Designing an antibody against ribosomal protein uL22

How does an antibody grip a surface crowded with positive charge? This site on large ribosomal subunit protein uL22 mixes long, flexible, water-loving arginine and lysine side chains with a few aromatic and aliphatic ones, and a binder must accommodate them all. Every structure and binding outcome described here comes from computational prediction, not measurement.

Target: MASAIAKNRYIRISPRKVRYVANAIRGKSVLEAMSILEVTTRGATKVVQKTLKSAVSNAIDLKIATPETLHIQEIFVDVGPVAKRIQPRAMGRAYSIKKRTSHLTIIVSN

Starting antibody Fv: VH: DVQLQESGPGLVKPSQSLSLTCTVTGYSITSDVLWNWIRQFPGNKLEWMGYIDDDGDTYYNPSLKSRISITRDTSKNQFFLQLNSVTTEDTATYYCAIIDGALDYWGQGTLVTVSA VL: DIVLTQSPTIMSVSPGEKVTLTCSASSSLYYKRLYWYQQKPGSSPKVWIYSASKLASGVPARFSGSGSGTSYSLTISSMEAEDAASYFCLQDDSLPYTFGGGTKLELK

Predicted starting complex, target first:
Amino acid sequence: MASAIAKNRYIRISPRKVRYVANAIRGKSVLEAMSILEVTTRGATKVVQKTLKSAVSNAIDLKIATPETLHIQEIFVDVGPVAKRIQPRAMGRAYSIKKRTSHLTIIVSN
Amino acid sequence: DVQLQESGPGLVKPSQSLSLTCTVTGYSITSDVLWNWIRQFPGNKLEWMGYIDDDGDTYYNPSLKSRISITRDTSKNQFFLQLNSVTTEDTATYYCAIIDGALDYWGQGTLVTVSA
Amino acid sequence: DIVLTQSPTIMSVSPGEKVTLTCSASSSLYYKRLYWYQQKPGSSPKVWIYSASKLASGVPARFSGSGSGTSYSLTISSMEAEDAASYFCLQDDSLPYTFGGGTKLELK
């Protein structure tokens, strides 16, 4: 079994949103995954598409397989750095605000 | 210092709409956490109803999809539940909550009874 | 939908006994995002364990959680009177989020 990997780090989209898209294509063939992503209307879709295309290109460069024979062996999203801010509110109140990032990994194999 | 508080009518007639408000203090609803509605039936069964995220996008339990709406008002730091066409089977205690690992906050809950 | 099944539905135990509550998932939880909640009458559920094995703040050390895939458990090394409550598992690993039916733990 031969595999190729692509990683996309410091994605400025929260892990849960990226995971929602990633879960839809886990275990699928590359061709089926591309079809699913073409009809998915989430903000994280473009990032997942880009990373999948990179994994496929890496597989082609390594002469592992053609896109028709590849499947997604693994796809997962790690939590990246978190930015916390204080948001001032009227009447002297201050509320916390949290912004998250993600690291996406895709492994394709024949 | 993070608090969630449910408010709204405790009694709703069948076929009408149930509307609840969650008022959030100490944490901005524009944070990238998920703002959930959960209900607990008599007999203690829990049901996740749906959430609204920091971008205002919503996700609903398929069992409720045609009847449920979750909205927000970021200027008031509030989010809302609307459940249409209620029956007596919608009688439950309703909670608003953050569920995110260690970051877990629930309101005290509000009982809503659906009765003629 | 991932169905969470809790066994047993009711459990009566003597003080000092070891307690094991189980939560079985109908399919594997890829990120192990499994919660345990403790609920006493008149109160909202309180998170007790998250990520299958991590104790929430303030939870006594006699509690532990374990599991992976489809099988998860909550263990109390020595039952105390204050531990009598209902315990629910929840998964937020995939949508829709689902709860188990609960186990009522009673002191005997």
């Amino acid at each position: 079994m031969a595999s190729a990997i692509a990683k996309n780090r410091y994605i400025r989209i929260s892990p849960r949103k990226v995971r929602y898209v990633a879960n839809a294509i886990r275990g699928k063939s590359v061709l089926e995954a591309m079809s699913i992503l073409e009809v998915t209307t989430r903000g994280a879709t473009k990032v997942v598409q880009k990373t999948l295309k990179s994994a496929v290109s890496n597989a082609i460069d390594l002469k592992i397989a053609t896109p028709e024979t590849l499947h997604i062996q693994e796809i997962f999203v790690d939590v990246g750095p978190v930015a916390k801010r204080i948001q001032p509110r009227a009447m002297g109140r201050a509320y916390s605000i949290k912004k998250r990032t993600s690291h996406l990994t895709i492994i394709v194999s024949n | 210092d993070v608090q969630l508080q449910e408010s709204g009518p405790g009694l709703v007639k069948p076929s009408q709409s149930l509307s609840l408000t969650c008022t959030v203090t100490g944490y901005s609803i524009t944070s990238d956490v998920l703002w959930n509605w959960i209900r607990q039936f008599p007999g203690n069964k829990l049901e996740w109803m749906g959430y609204i995220d920091d971008d205002g996008d919503t996700y609903y339990n398929p069992s409720l999809k045609s009847r449920i709406s979750i909205t927000r008002d970021t200027s008031k730091n509030q989010f809302f539940l609307q459940l249409n066409s209620v029956t007596t089977e919608d009688t439950a205690t309703y909670y608003c909550a953050i569920i995110d690992g260690a970051l877990d906050y629930w309101g005290q809950g509000t009982l809503v009874t659906v009765s003629a | 939908d991932i169905v969470l099944t809790q066994s047993p539905t009711i459990m009566s135990v003597s003080p000092g006994e070891k307690v094991t509550l189980t939560c079985s998932a109908s399919s594997s939880l890829y990120y192990k995002r499994l919660y345990w909640y403790q609920q006493k009458p008149g109160s909202s559920p309180k998170v007790w364990i998250y990520s299958a094995s991590k104790l929430a703040s303030g939870v006594p050390a006699r509690f532990s959680g374990s599991g992976s895939g489809t099988s998860y458990s909550l263990t109390i090394s020595s039952m105390e009177a204050e531990d009598a409550a209902s315990y629910f598992c929840l998964q937020d690993d995939s949508l829709p989020y689902t709860f188990g039916g609960g186990t009522k733990l009673e002191l005997k």

The prefixes H: and L: mark the antibody's heavy and light chains, and unprefixed residues belong to the target. Numbering is sequential along each chain. Each mutant is built on, and compared with, the working design, meaning the best so far.

What does L:Tyr30Leu do in CDR-L1?

Prediction: It is expected to weaken binding, so the starting design stays. The tyrosine rests against Arg26, and with leucine no reliable binding position emerges. A flat ring may suit that arginine better in this setting.

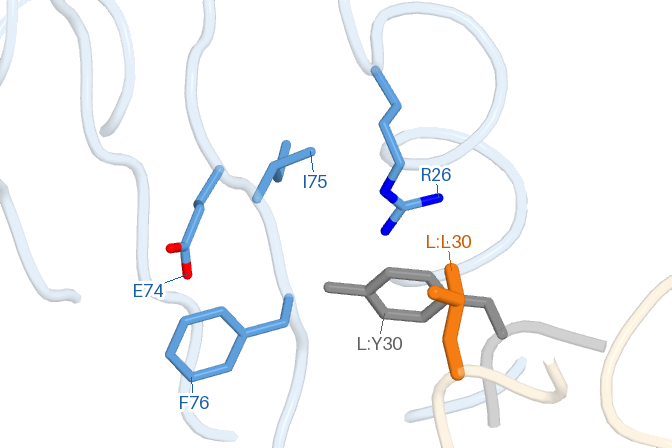
L:Tyr30Leu near Arg26 and Phe76, with the old side chain gray, the new one orange and target residues blue. In every panel, a dashed line is a polar contact in that particular model; the text counts only contacts that most of the models share.

What if the same mutation comes within H:Ala102Gly + L:Tyr30Leu + L:Arg33Glu + L:Ser94Tyr?

Prediction: A predicted gain makes this the working design. In CDR-L1, L:Arg33 crowds Arg16 and Arg19 with like charge, and glutamate plausibly relieves the repulsion, though it only grazes them. L:Tyr94 in CDR-L3 adds packing against Asn23, L:Leu30 brushes Arg26 and Ile75, and H:Gly102 makes no lasting contact. No single mutation can take the credit.

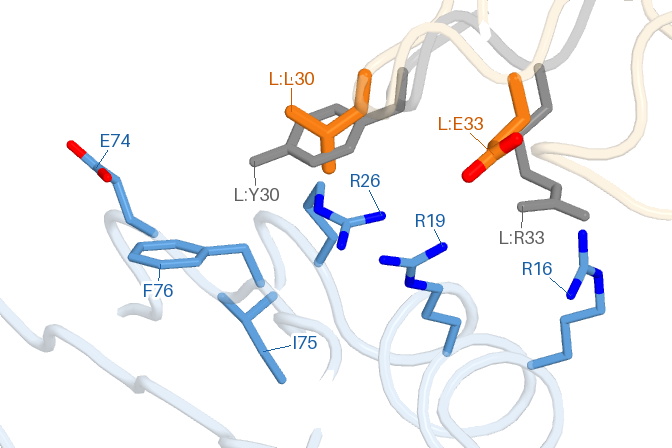
L:Tyr30Leu and L:Arg33Glu with Arg16, Arg19 and Arg26.

How does H:Ser28Met + H:Asp32Lys + L:Leu30Gly fare?

Prediction: It is far inferior by the score and cannot be placed reliably. In CDR-H1, H:Ser28 normally hydrogen-bonds to Gln87, and H:Asp32 to Lys98 and Arg100. Lysine beside those cations may be repelled, though it is not tested alone.

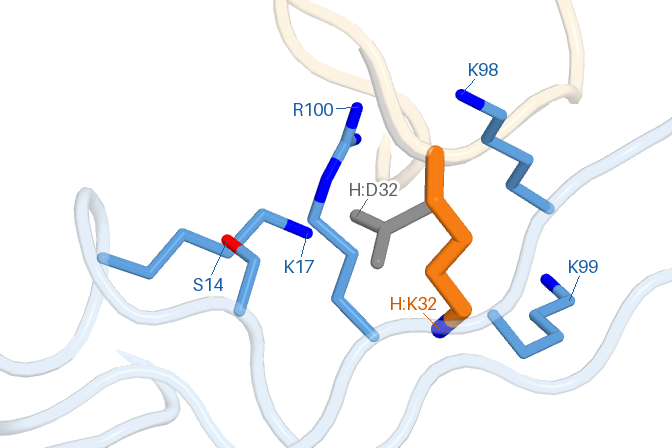
H:Asp32Lys overlaid on the earlier pose, near Lys98, Lys99 and Arg100.

What about L:Leu30Lys alone?

Prediction: The result is a predicted loss. Unlike leucine, lysine forms a salt bridge with Glu74 and lies against Phe76 and Arg26. Bringing its charge so near Arg26 may cost more than the bridge repays.

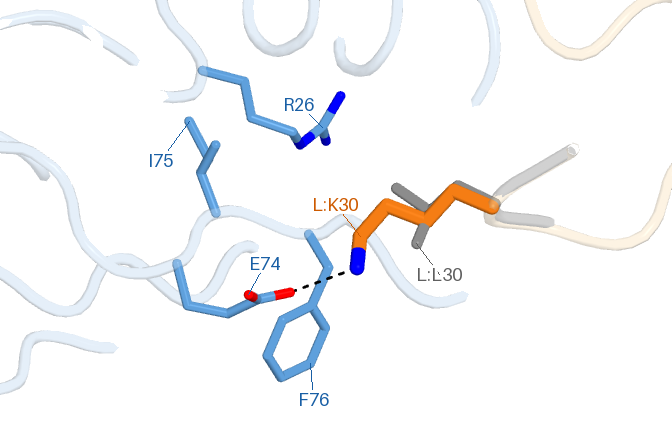
L:Leu30Lys with Arg26, Glu74 and Phe76.

What follows from H:Asp100Glu + H:Gly101Asp + L:Tyr31Gly + L:Glu33Tyr?

Prediction: These mutations are predicted to destabilize the complex greatly, leaving its arrangement uncertain. Glycine deletes the CDR-L1 tyrosine that lies against Arg19 and Phe76 and hydrogen-bonds to Arg26 and the Val77 backbone. The mutant also removes an acid near Arg19 and alters CDR-H3, where H:Asp100 pairs with Arg16 and Arg100, so the causes are entangled.

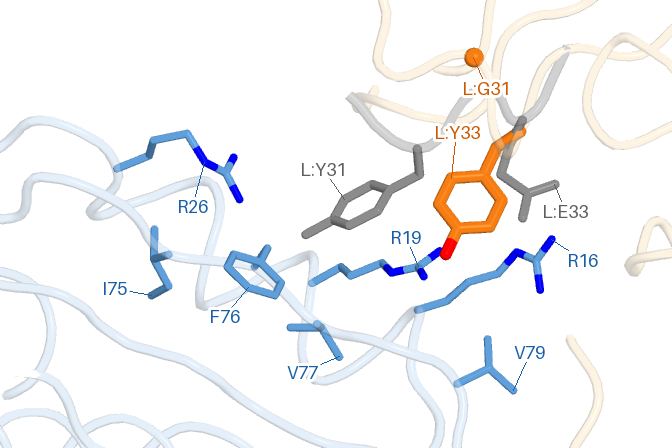
L:Tyr31Gly and L:Glu33Tyr overlaid on the earlier pose, near Arg16, Arg19, Arg26 and Val77.

What does removing a hydroxyl from CDR-L3 with L:Tyr97Phe do?

Prediction: It is predicted to strengthen binding and is carried forward. Tyrosine only skims Arg16, whereas phenylalanine settles against Tyr20, suggesting that a nonpolar group suits this spot by the helix. Nearby contacts rearrange too: Arg16 trades a hydrogen bond with L:Tyr35 for one with the H:Ile99 backbone.

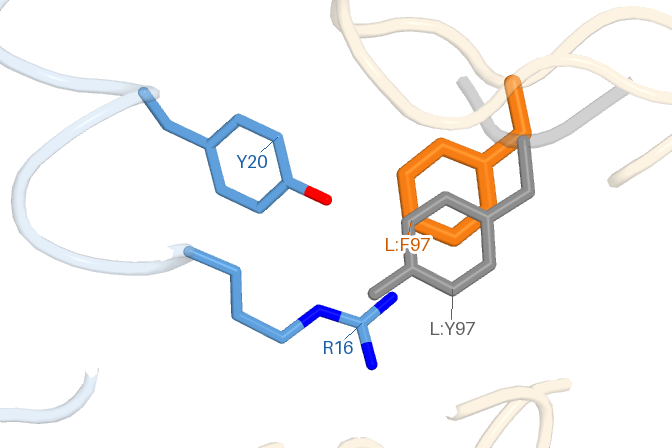
L:Tyr97Phe with Arg16 and Tyr20.

How do the smaller side chains of H:Leu34Ala + L:Tyr94Ser + L:Phe97Leu compare?

Prediction: The mutant is superior by the score and becomes the working design. In CDR-H1, alanine still meets Arg16, perhaps leaving it more room. L:Ser94 hardly reaches Asn23, and L:Leu97 gives up Tyr20, which H:Tyr59 contacts again. With the L:Asp92 salt bridge to Arg16 also gone, the contacts do not readily explain the gain.

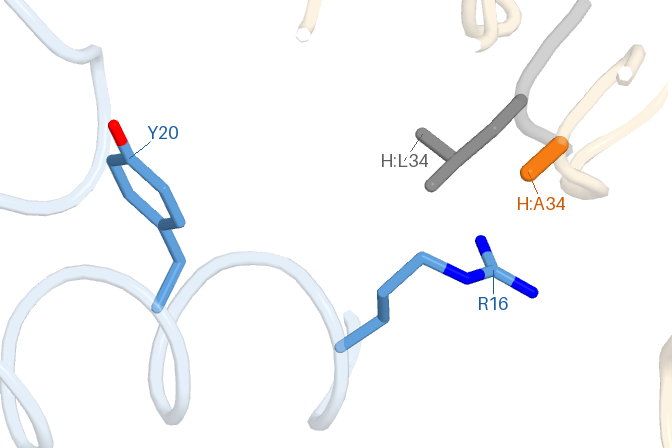
H:Leu34Ala with Arg16 and Tyr20.

What happens with H:Ala34Thr + H:Thr58Trp + L:Asp93His?

Prediction: A large predicted loss follows. Threonine hydrogen-bonds to Arg16, tryptophan in CDR-H2 leans on Arg42, and histidine in CDR-L3 adds a hydrogen bond to Asn23. However, the antibody shifts, breaking the L:Tyr31 bond to Arg26 and a salt bridge from L:Glu33 to Arg19, which may outweigh those additions.

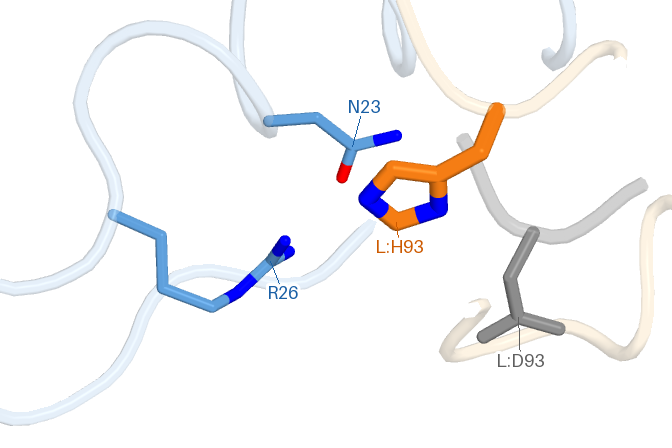
L:Asp93His with Asn23 and Arg26.

Where does H:Asp100Gly + L:Tyr31Ser + L:Ser94Pro lead?

Prediction: It is predicted to weaken binding sharply, with no dependable docking. Glycine cannot form the salt bridge to Arg100, and serine lacks the ring that meets Arg19 and Phe76. Proline may also constrain CDR-L3.

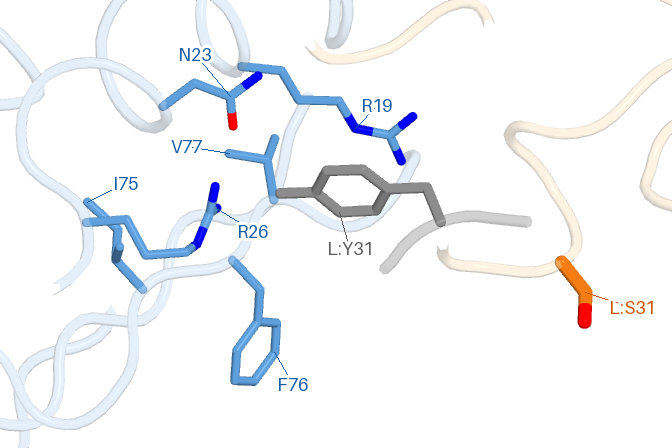
L:Tyr31Ser overlaid on the earlier pose, near Arg19, Arg26 and Phe76.

What is the effect of H:Asp100Asn by itself?

Prediction: This mutant is inferior by the score. Asparagine has nearly the shape of aspartate but no charge, and the salt bridge to Arg100 fades to a glancing contact. The comparison suggests that the charge itself matters.

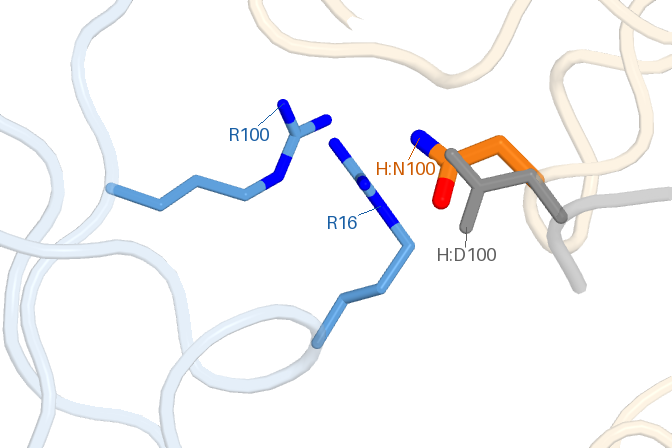
H:Asp100Asn with Arg16 and Arg100.

How does CDR-H2 respond to H:Tyr51Lys?

Prediction: The mutation is predicted to destabilize the complex severely. Tyrosine merely brushes Arg16, while lysine puts a like charge beside it, and H:Ala34 loses its packing there. A new hydrogen bond to Tyr20 and a salt bridge from H:Asp53 to Arg16 apparently fail to compensate.

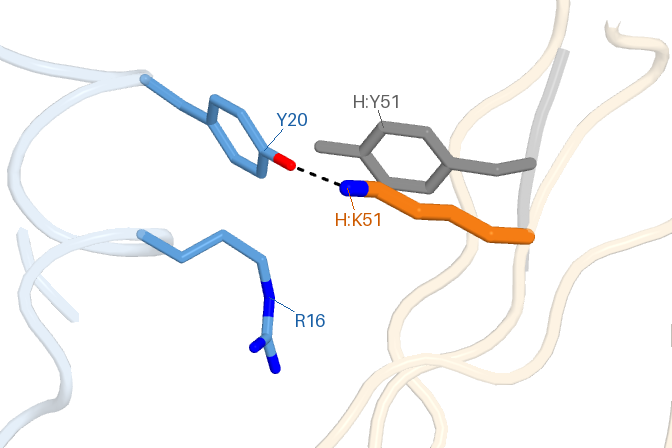
H:Tyr51Lys with Arg16 and Tyr20.

What comes of placing a ring in CDR-H1 with H:Ala34Tyr?

Prediction: Binding is predicted to weaken greatly. Tyrosine keeps contact with Arg16 and adds hydrogen bonds to Ser14 and the Lys17 backbone, while L:Asp93 loses its backbone bond to Asn23. The contacts alone do not explain so large a loss, though the bulk may strain the fit.

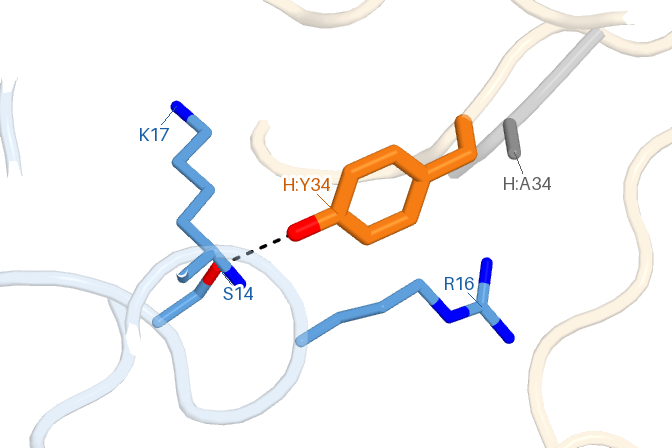
H:Ala34Tyr with Ser14, Arg16 and Lys17.

What if H:Tyr51Glu brings an acid into CDR-H2?

Prediction: It is far inferior by the score. Glutamate forms a salt bridge with Arg16 and a hydrogen bond with Tyr20, but the antibody moves on the target. Since both charges fare badly, the tyrosine may help shape the binding surface.

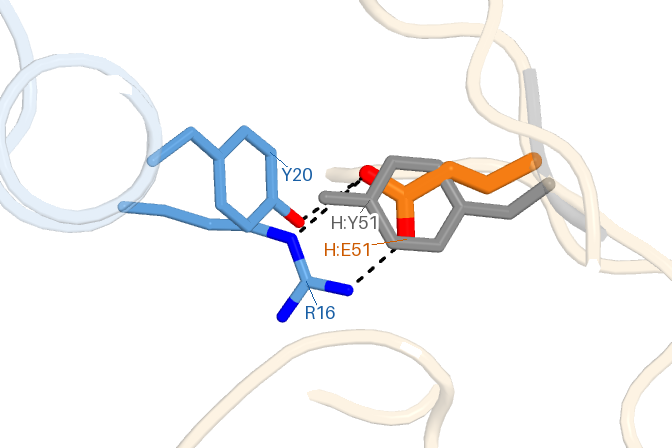
H:Tyr51Glu with Arg16 and Tyr20.

How does H:Ala34Asp + H:Leu103Phe + H:Asp104Asn + L:Leu30Tyr perform?

Prediction: The predicted loss is large. H:Asp34 pairs with Arg16, H:Phe103 in CDR-H3 reaches Lys98, and L:Tyr30 rests on Arg26 and Phe76, while H:Asn104 has no steady partner. The binding position shifts, and these seemingly favorable contacts leave the result unexplained.

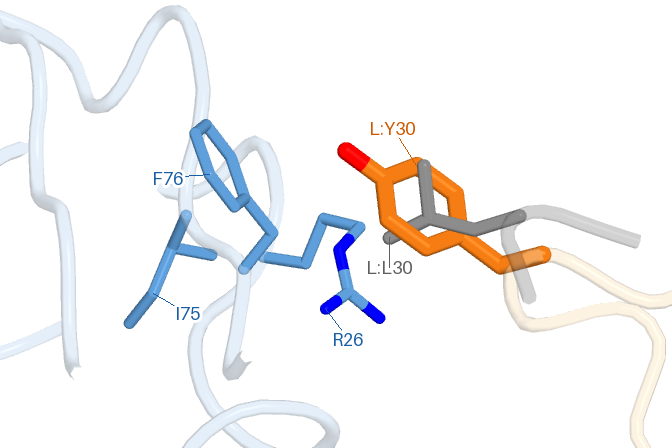
L:Leu30Tyr with Arg26, Ile75 and Phe76.

What should we expect of H:Asp32Gln + L:Leu30Tyr + L:Tyr31Glu + L:Ser94Tyr?

Prediction: It is predicted to destabilize the complex strongly, and no trustworthy arrangement emerges. Glutamate might complement Arg19 and Arg26 in charge, but it probably cannot reproduce the packing of L:Tyr31. Removing the H:Asp32 charge near Arg100 may contribute.

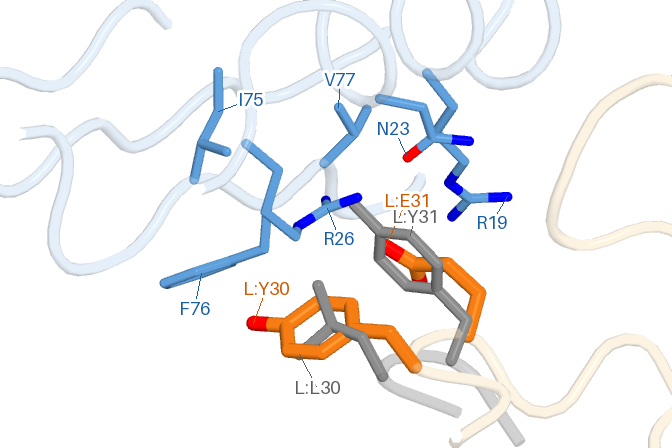
L:Tyr31Glu and L:Leu30Tyr overlaid on the earlier pose, near Arg19, Arg26 and Phe76.

What about exchanging aromatics with H:Tyr51Trp?

Prediction: The exchange brings a large predicted loss. Tryptophan contacts Arg16 more fully, but the antibody shifts, parting H:Ala34 from Arg16 and L:Asp93 from Asn23. Aromatic character alone seems insufficient, so tyrosine's particular size and shape may matter.

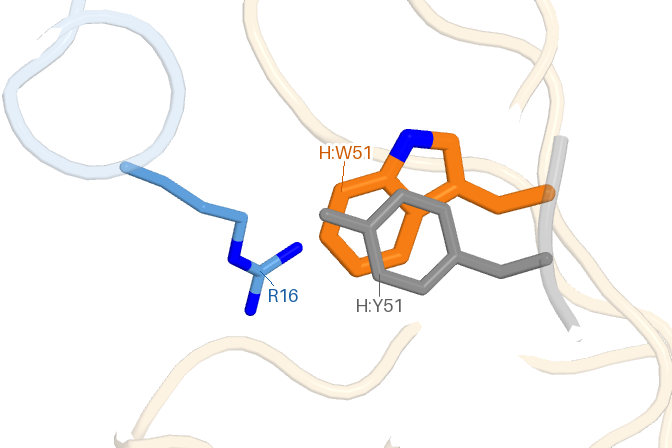
H:Tyr51Trp with Arg16.

How does H:Asp100Glu + L:Tyr31Asp + L:Ser94Asn compare?

Prediction: By the score it is far inferior, and its placement is unresolved. Glutamate retains the charge that pairs with Arg100 but lengthens its reach, while aspartate replaces the ring beside Arg19 and Phe76. Either could be responsible, as could the CDR-L3 mutation.

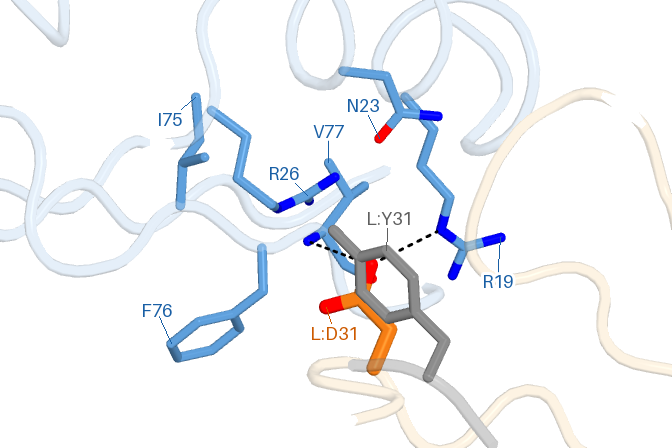
L:Tyr31Asp overlaid on the earlier pose, near Arg19, Arg26 and Val77.

What results from H:Asp32His + H:Tyr51Asp + H:Asp53Gln + L:Ser94Tyr?

Prediction: The set is predicted to weaken binding greatly and yields no reliable docking. It removes acids beside Arg100 and Lys17 and replaces H:Tyr51, a costly position in the single mutants. Their separate shares are unknown.

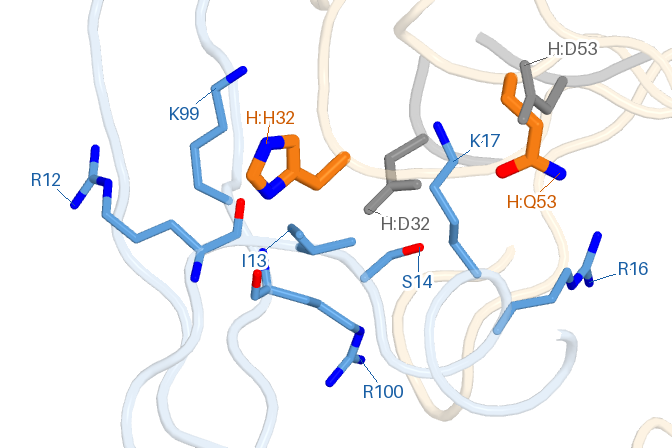
H:Asp32His and H:Asp53Gln overlaid on the earlier pose, near Ser14, Lys17 and Arg100.

The best design overall is the working design reached with H:Leu34Ala + L:Tyr94Ser + L:Phe97Leu. Far superior to the start by the score, it has a confidently modelled interface. Its net mutations are H:Leu34Ala + H:Ala102Gly + L:Tyr30Leu + L:Arg33Glu + L:Tyr97Leu.

Final design: VH: DVQLQESGPGLVKPSQSLSLTCTVTGYSITSDVAWNWIRQFPGNKLEWMGYIDDDGDTYYNPSLKSRISITRDTSKNQFFLQLNSVTTEDTATYYCAIIDGGLDYWGQGTLVTVSA VL: DIVLTQSPTIMSVSPGEKVTLTCSASSSLLYKELYWYQQKPGSSPKVWIYSASKLASGVPARFSGSGSGTSYSLTISSMEAEDAASYFCLQDDSLPLTFGGGTKLELK

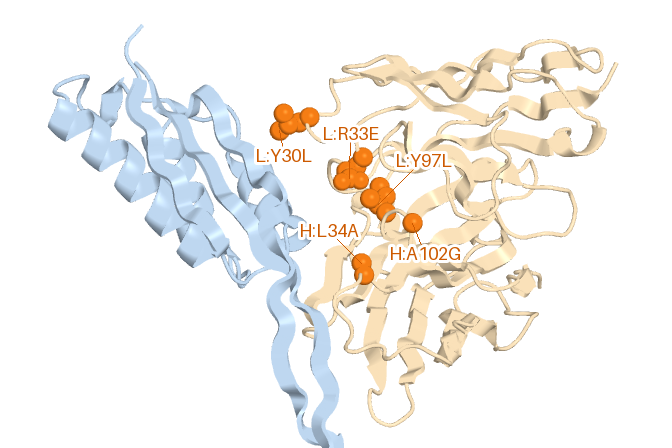
The whole final complex, with the target pale blue, the binder pale orange and side chains that differ from the start as orange spheres.

For this target, the predictions favor acids in particular places: H:Asp100 against Arg100, H:Asp54 and H:Asp55 against Lys17, and L:Glu33 against Arg19, although only the first is tested alone. Packing complements these charges, with H:Tyr59 and L:Leu95 on Tyr20, and L:Tyr31 spanning Arg19, Arg26 and the strand at Phe76 and Val77. Every mutant lacking L:Tyr31 fares far worse, though each carries other mutations too.

Near Arg16, the predictions favor keeping the small H:Ala34 and the ring of H:Tyr51. They argue against positive charge beside the target's arginines, and against extra bulk or new salt bridges that shift the antibody from its position.